# Designing a minibinder for a contractile injection system tube protein

The target is the contractile injection system tube protein N-terminal domain-containing protein from *Balnearium lithotrophicum*.

Target sequence: MLIDLTTKEYLSFEIEGRMLQPSDLIERKSANYNDVEVIGNSAPVPVFSASSLRSISFSLTFYGRGDEVEKKINFLKSLTYPAKSGNVLTTPPDVKLIWGNTFNCTGNVRDVEVQYGDVWDIRRGLPRYATVSIEFAVHEDRISAYDVRK

Starting binder sequence: SYIRMAERIYKIFDREAKRIFFREMRKARGSQKEAMRVLKLYLLTLNELDNVYDDKKEKLEKGMPGEELLIKEAFIYHYQIIQKFIHLLHQ

Here is the predicted structure of the unmutated complex.
Amino acid sequence: MLIDLTTKEYLSFEIEGRMLQPSDLIERKSANYNDVEVIGNSAPVPVFSASSLRSISFSLTFYGRGDEVEKKINFLKSLTYPAKSGNVLTTPPDVKLIWGNTFNCTGNVRDVEVQYGDVWDIRRGLPRYATVSIEFAVHEDRISAYDVRK
Amino acid sequence: SYIRMAERIYKIFDREAKRIFFREMRKARGSQKEAMRVLKLYLLTLNELDNVYDDKKEKLEKGMPGEELLIKEAFIYHYQIIQKFIHLLHQ
Repeated sequence: MLIDLTTKEYLSFEIEGRMLQPSDLIERKSANYNDVEVIGNSAPVPVFSASSLRSISFSLTFYGRGDEVEKKINFLKSLTYPAKSGNVLTTPPDVKLIWGNTFNCTGNVRDVEVQYGDVWDIRRGLPRYATVSIEFAVHEDRISAYDVRK
Repeated sequence: SYIRMAERIYKIFDREAKRIFFREMRKARGSQKEAMRVLKLYLLTLNELDNVYDDKKEKLEKGMPGEELLIKEAFIYHYQIIQKFIHLLHQ
């Protein structure tokens, strides 16, 4: 489930037992080092600078009738656009990602890629299915190696 | 009314197509290729069901004569679409 925390609108991954299961699920976390050359050493000395944000990448496939697919695509795309508060645009919304017991985290959607399927409702000019690839960056604060191992 | 009858026929066959689709998708678990084949056949079937319903509804709304024949054709065409769907699934 993805929840726009500004509007409280949401998208569920498993509606009515349909094949909207996320696929190609990848989680990534990196530690960044600056390699410092030191006179007299046979190799640079790595100096830790920061961990990257933890990212979660996945693909969602939608199918449906009328504008159902287009609405889901537009919801996901909207998560990369500035949020509106009154007449003021702000940063894109914070998003809650809930996926069984594996993920329950807050973050931002950093990338949305839409691949339109090859079946269309020709009379309405609307897609019958599409695949959306999402990159989600997790907000983490003060997480240690001990916290991860628990 | 005949418009309401056409809608009832459409809903019956839409439910049947959905029931067949979920049954076949459960069988396709573990094969993304088979799941996509079943999905595409279902979505094409929905296109055919929708096209028949839209055509018959439009004719009934315009007050075309032969309303009983339009309803009979709605039933026959939707039934044939479901039989085609079943046939293609089992190939």

All structures and binding effects here are computed predictions that only experiments could confirm.

## Polar contacts and their neighbors

What follows from the binder replacements Met25Val + Asn47Tyr, when Met25 has no stable target contact and Asn47 hydrogen-bonds to the target's Arg128 and Trp120 backbone?

Prediction: Expected affinity decreases sharply from the starting design, which remains the current lead. No reliable bound arrangement emerges. Tyrosine may be too bulky to reproduce asparagine's hydrogen bonds, though its effect is not isolated.

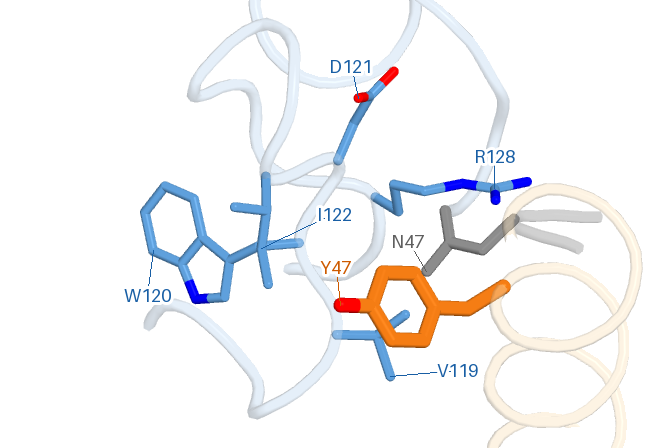
Asn47Tyr, with the old side chain gray and the new one orange, near target Trp120 and Arg128 in blue. Each close-up shows one of several predicted models, with close polar atoms joined by dashes; a bond that most other predictions lack is treated as absent in the text.

Binder Tyr10 hydrogen-bonds to target Arg65, while Lys40 forms a salt bridge with target Asp118 and rests against Val119 and Tyr129. What does Tyr10Asp + Lys40Val do?

Prediction: Modelled affinity is essentially unchanged, so the lead stays. Asp10 forms a salt bridge with Arg65, Val40 has no lasting contact, and some packing against target Tyr63 and Tyr129 disappears. Gains and losses may cancel.

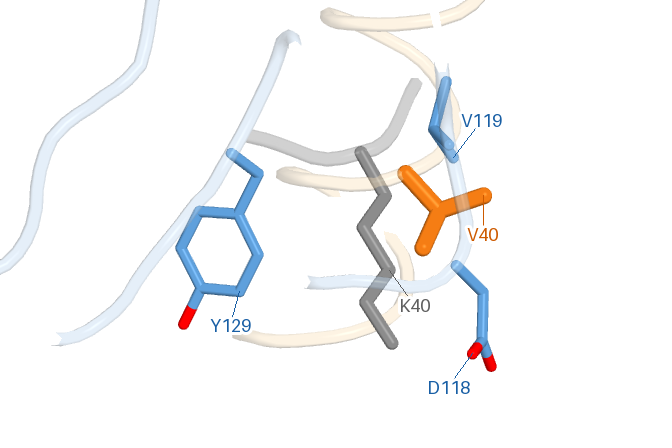
Lys40Val beside target Asp118, Val119 and Tyr129.

How does Leu43Ile + Asn47Trp fare, altering both the hydrogen-bonding asparagine and a leucine nestled among target Tyr63, Val119, Arg128 and Tyr129?

Prediction: This mutant is expected to reduce affinity greatly. It cannot be placed convincingly on the target. Tryptophan's bulk, isoleucine's branching near the backbone, or both may spoil the fit.

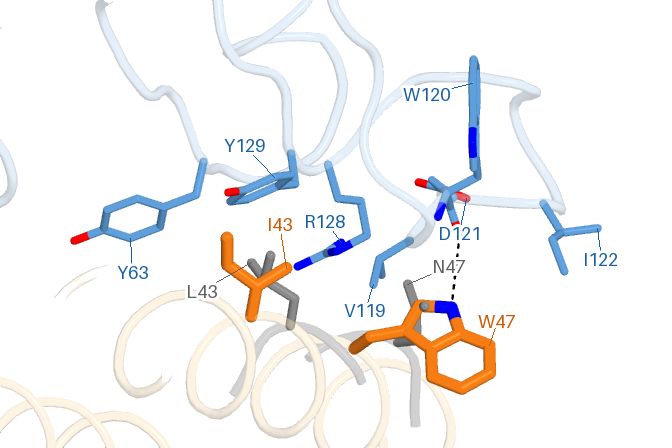
Leu43Ile + Asn47Trp with target Tyr63, Val119, Trp120, Arg128 and Tyr129.

Binder Asp50 forms salt bridges with target Arg65 and Arg128, close to the like-charged Asp121. What is the effect of Asp50Phe?

Prediction: Computed affinity decreases steeply, and the binding mode becomes uncertain. A neutral ring cannot form salt bridges, which probably explains the loss.

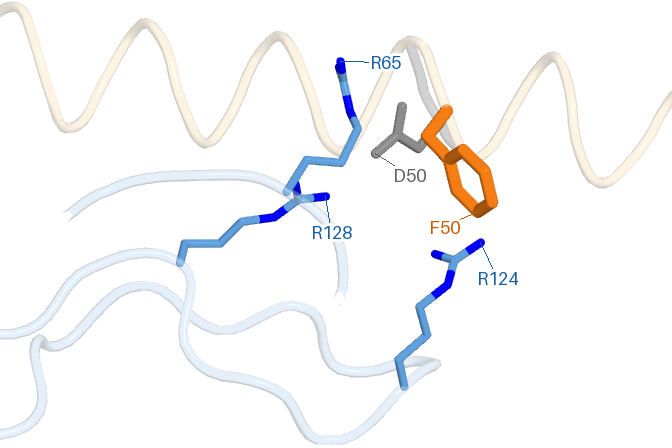
Asp50Phe, overlaid on the earlier design's pose, near target Arg65, Arg124 and Arg128.

## Along the binder's helices

Binder Gln32 has no consistent partner on the target, and Leu44 lies against target Val119. What happens with Gln32Arg + Leu44Lys?

Prediction: The pair is expected to enhance affinity, and this mutant becomes the current lead. Arg32 hydrogen-bonds to target Ser23 and Thr61, while Lys44 keeps the Val119 contact. Arginine's reach may extend the interface, but either replacement could contribute.

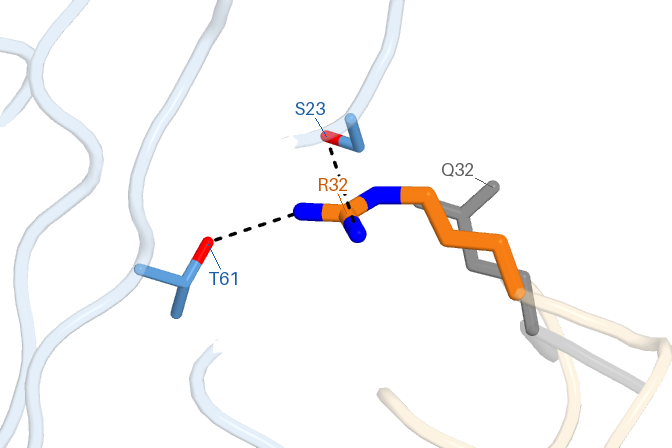
Gln32Arg with target Ser23 and Thr61.

What about Arg29Gln + Leu46Tyr, where the binder's loop residue Arg29 makes no regular target contact and Leu46 leans on target Arg65?

Prediction: Modelled affinity decreases. Gln29 remains unengaged and Tyr46 touches target Arg65 and Arg128. Binder Asp50 trades its salt bridges with those arginines for one with target Arg124, and Tyr10 loses its hydrogen bond. The ring may disturb this polar network.

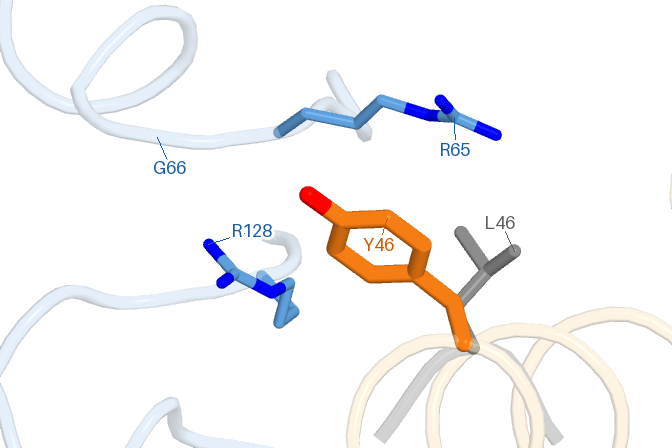
Leu46Tyr beside target Arg65, Gly66 and Arg128.

In the current lead, Phe22 sits against target Gly17. Does Phe22Leu matter?

Prediction: Expected affinity stays about level, and the replacement is not kept. Leu22 only grazes target Glu16 and Gly17, suggesting that the ring's contact contributes little.

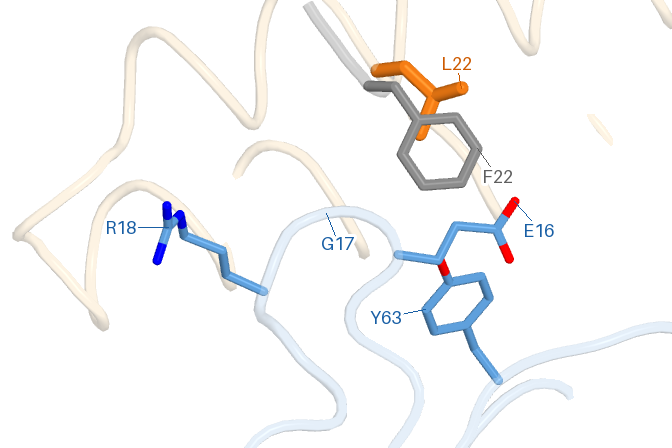
Phe22Leu near target Glu16, Gly17, Arg18 and Tyr63.

Binder Leu39 contacts target Tyr63, and Asn47 still bonds to target Trp120 and Arg128. What comes of Leu39Ile + Asn47Ser?

Prediction: A large decrease in affinity is predicted, with no dependable model of the complex. Serine may be too short for asparagine's hydrogen bonds, although isoleucine's different shape could also be responsible.

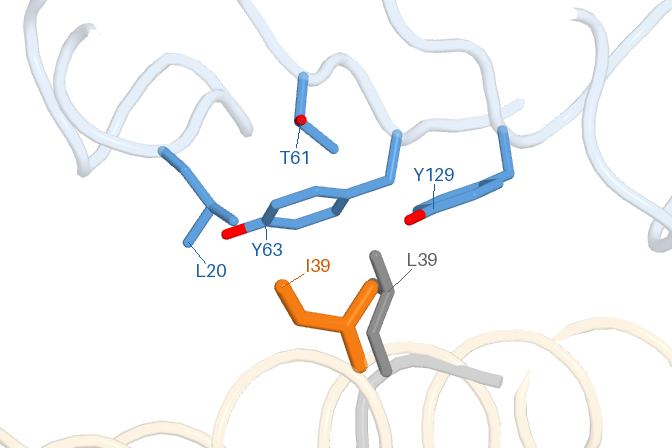
Leu39Ile among target Leu20, Thr61, Tyr63 and Tyr129.

## The target's arginine cluster

How does Asp50Glu behave, lengthening the binder acid that pairs with target Arg65 and Arg128?

Prediction: Computed affinity increases, making this mutant the current lead. Glu50 keeps the same salt bridges and remains near target Asp121. The contacts alone do not explain the gain, though extra reach might improve their geometry.

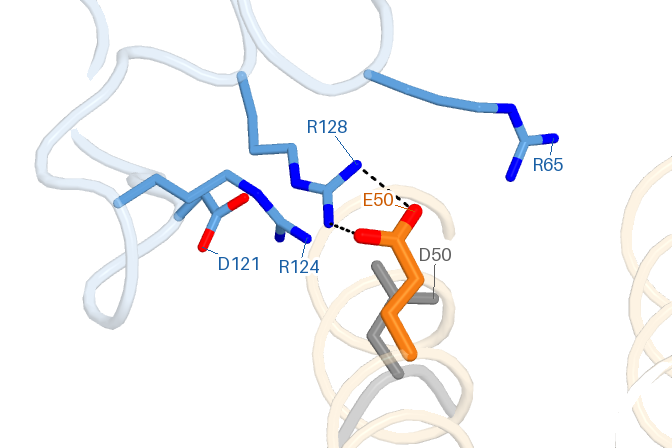
Asp50Glu with target Arg65, Asp121, Arg124 and Arg128.

Binder Glu50 pairs with target arginines but also lies near the target's negative Asp121. What does Glu50Arg bring?

Prediction: The reversal is expected to reduce affinity severely. No trustworthy placement is found. Repulsion from the arginines probably outweighs any attraction to Asp121, consistent with both acids faring better than phenylalanine here.

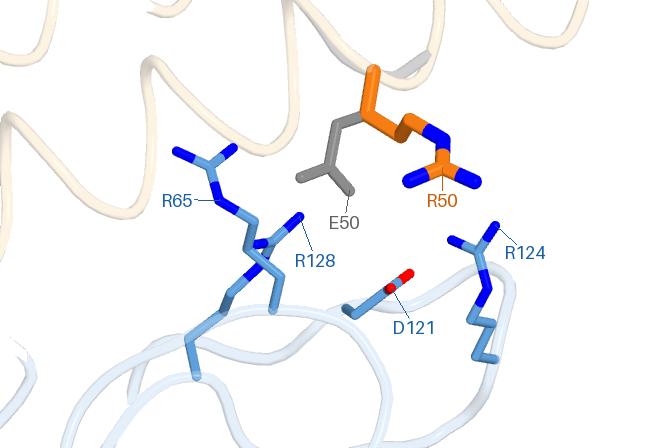
Glu50Arg, overlaid on the earlier design's pose, near target Arg65, Asp121, Arg124 and Arg128.

## The nonpolar patch and its charged borders

Binder Met25 brushes target Leu20, and Leu39 rests on target Leu20 and Tyr63. How does Met25Leu + Leu39Lys compare with the current lead?

Prediction: Modelled affinity decreases drastically, leaving the bound position unresolved. Burying lysine's charge against nonpolar surfaces is a plausible cause, but neither replacement is tested alone.

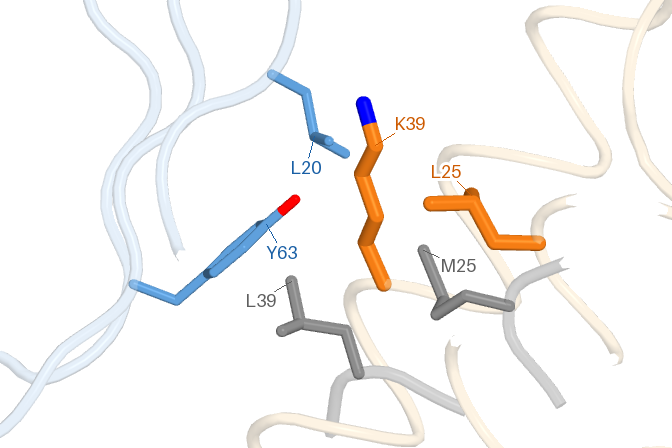
Met25Leu + Leu39Lys beside target Leu20 and Tyr63.

Neither Lys18 nor Ala35 of the binder touches the target consistently. What results from Lys18Glu + Ala35Gln?

Prediction: Expected affinity increases, and this mutant takes over as the current lead. Glu18 lightly touches target Arg65, while Gln35 has no steady partner. Binder Tyr42 replaces Tyr10 in hydrogen-bonding to Arg65, Glu50 loses its bridge to that arginine, and Leu39 leaves target Leu20. These shifts offer no clear explanation, though a more negative surface may suit the target's arginines.

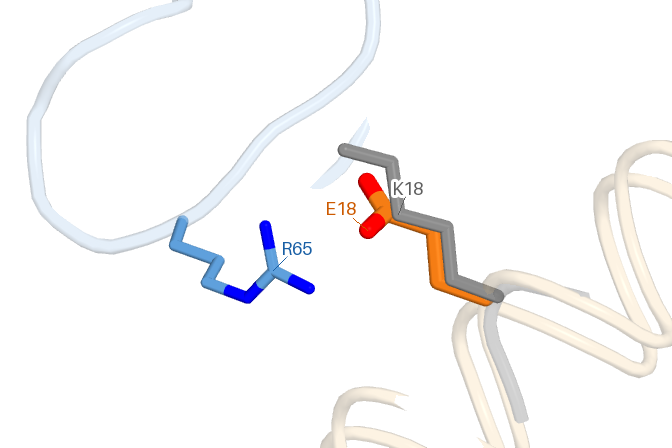
Lys18Glu near target Arg65.

Binder Lys40 engages target Asp118, Val119 and Tyr129, while Leu46 lies along target Arg65. What is the outcome of Lys40Ala + Leu46Lys?

Prediction: Together they are expected to reduce affinity greatly, and no credible complex emerges. Since an earlier mutant tolerates losing Lys40, suspicion falls on the positive Lys46 beside Arg65, although that mutant's Asp10 may mask a cost.

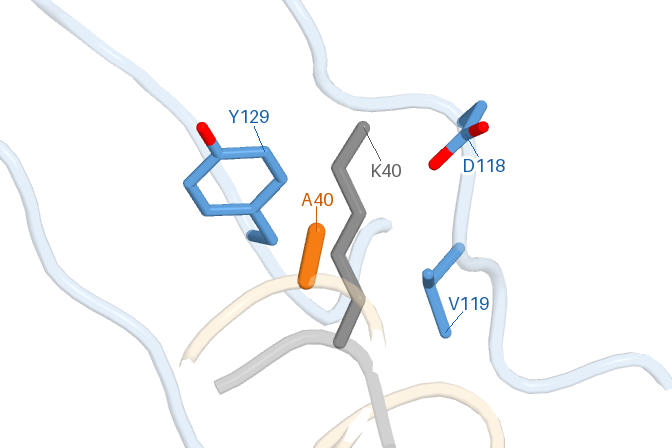
Lys40Ala with target Asp118, Val119 and Tyr129.

What does Asn47Trp do alone, replacing the binder's hydrogen-bond partner for target Arg128 and the Trp120 backbone?

Prediction: Computed affinity decreases sharply. Trp47 contacts target Ile122 but makes neither hydrogen bond, and binder Lys40, Tyr42 and Glu50 also lose interactions. The new packing apparently cannot replace asparagine's polar fit, in keeping with the other mutants at this position.

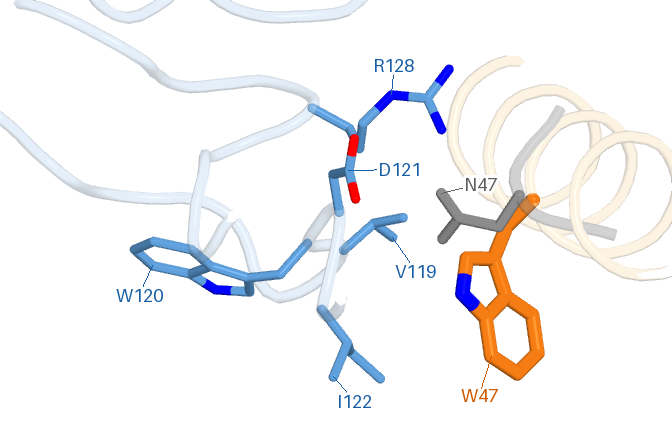
Asn47Trp near target Trp120, Ile122 and Arg128.

Binder Phe21 meets the ring of target Tyr63. How does Phe21Val turn out?

Prediction: It is expected to reduce affinity. Val21 has no sustained target contact, and binder Leu46 loses touch with target Arg65. Binder Glu18 gains salt bridges with target Arg18 and Arg65, and Tyr42 reaches Tyr63, but these seem not to compensate for the missing ring.

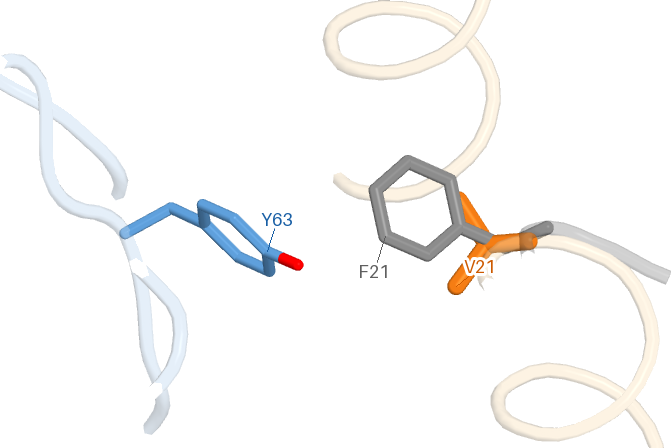
Phe21Val beside target Tyr63.

Binder Asp14 forms a salt bridge with target Arg65, and Phe22 now skims target Tyr63. What changes with Asp14Glu + Phe22Trp?

Prediction: Modelled affinity decreases. Glu14 keeps the bridge and presses against Arg65, Trp22 meets target Ile15, and Leu39 regains target Leu20. However, binder Tyr42 and Leu46 lose Arg65, and Glu50 loses a bridge to target Arg124. Either larger side chain may shift the interface unfavorably.

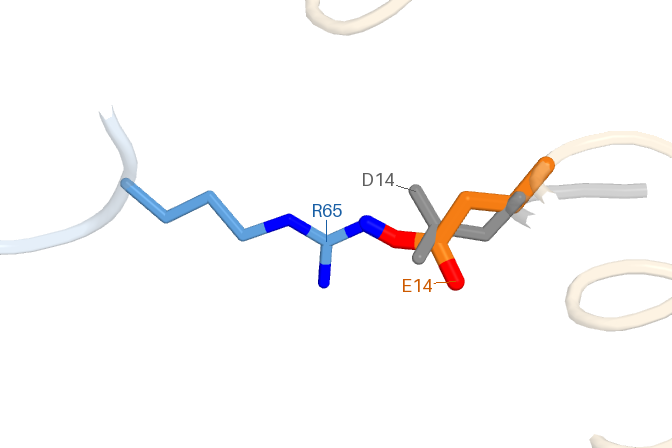
Asp14Glu with target Arg65.

## The whole interface

The best design carries Lys18Glu + Gln32Arg + Ala35Gln + Leu44Lys + Asp50Glu. Its predicted affinity is far higher than the starting binder's, and its interface is modelled with confidence.

Final sequence: SYIRMAERIYKIFDREAERIFFREMRKARGSRKEQMRVLKLYLKTLNELENVYDDKKEKLEKGMPGEELLIKEAFIYHYQIIQKFIHLLHQ

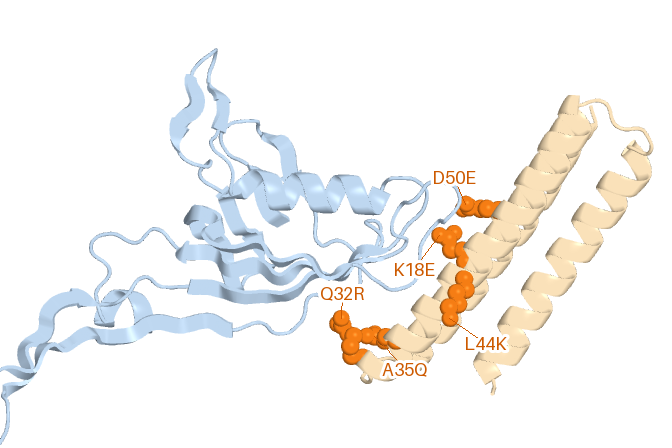
The final complex, with the target pale blue, the binder pale orange and side chains that differ from the start as orange spheres.

The predictions most clearly favor asparagine at binder position 47, hydrogen-bonding to target Arg128 and the Trp120 backbone, and an acid, preferably glutamate, at position 50 among the target's arginines. Binder Asp14, Tyr42 and Leu46 surround target Arg65, and Asp54 pairs with target Arg123, although their individual contributions are untested.

They also favor nonpolar cover for target Tyr63 and Tyr129, supplied by binder Phe21, Met36, Leu39 and Leu43, with the most direct evidence for the ring at 21. Nearby, binder Lys40 pairs with target Asp118. Binder Arg32, which ends up against target Leu20 and the Gln21 backbone, is favored together with Lys44, as is Glu18 with Gln35.

The predictions argue against replacing binder Asn47, removing the negative charge at 50 or shrinking Phe21 to valine. Less certainly, because the replacements come in pairs, they also disfavor lysine at 39 and lysine or tyrosine at 46.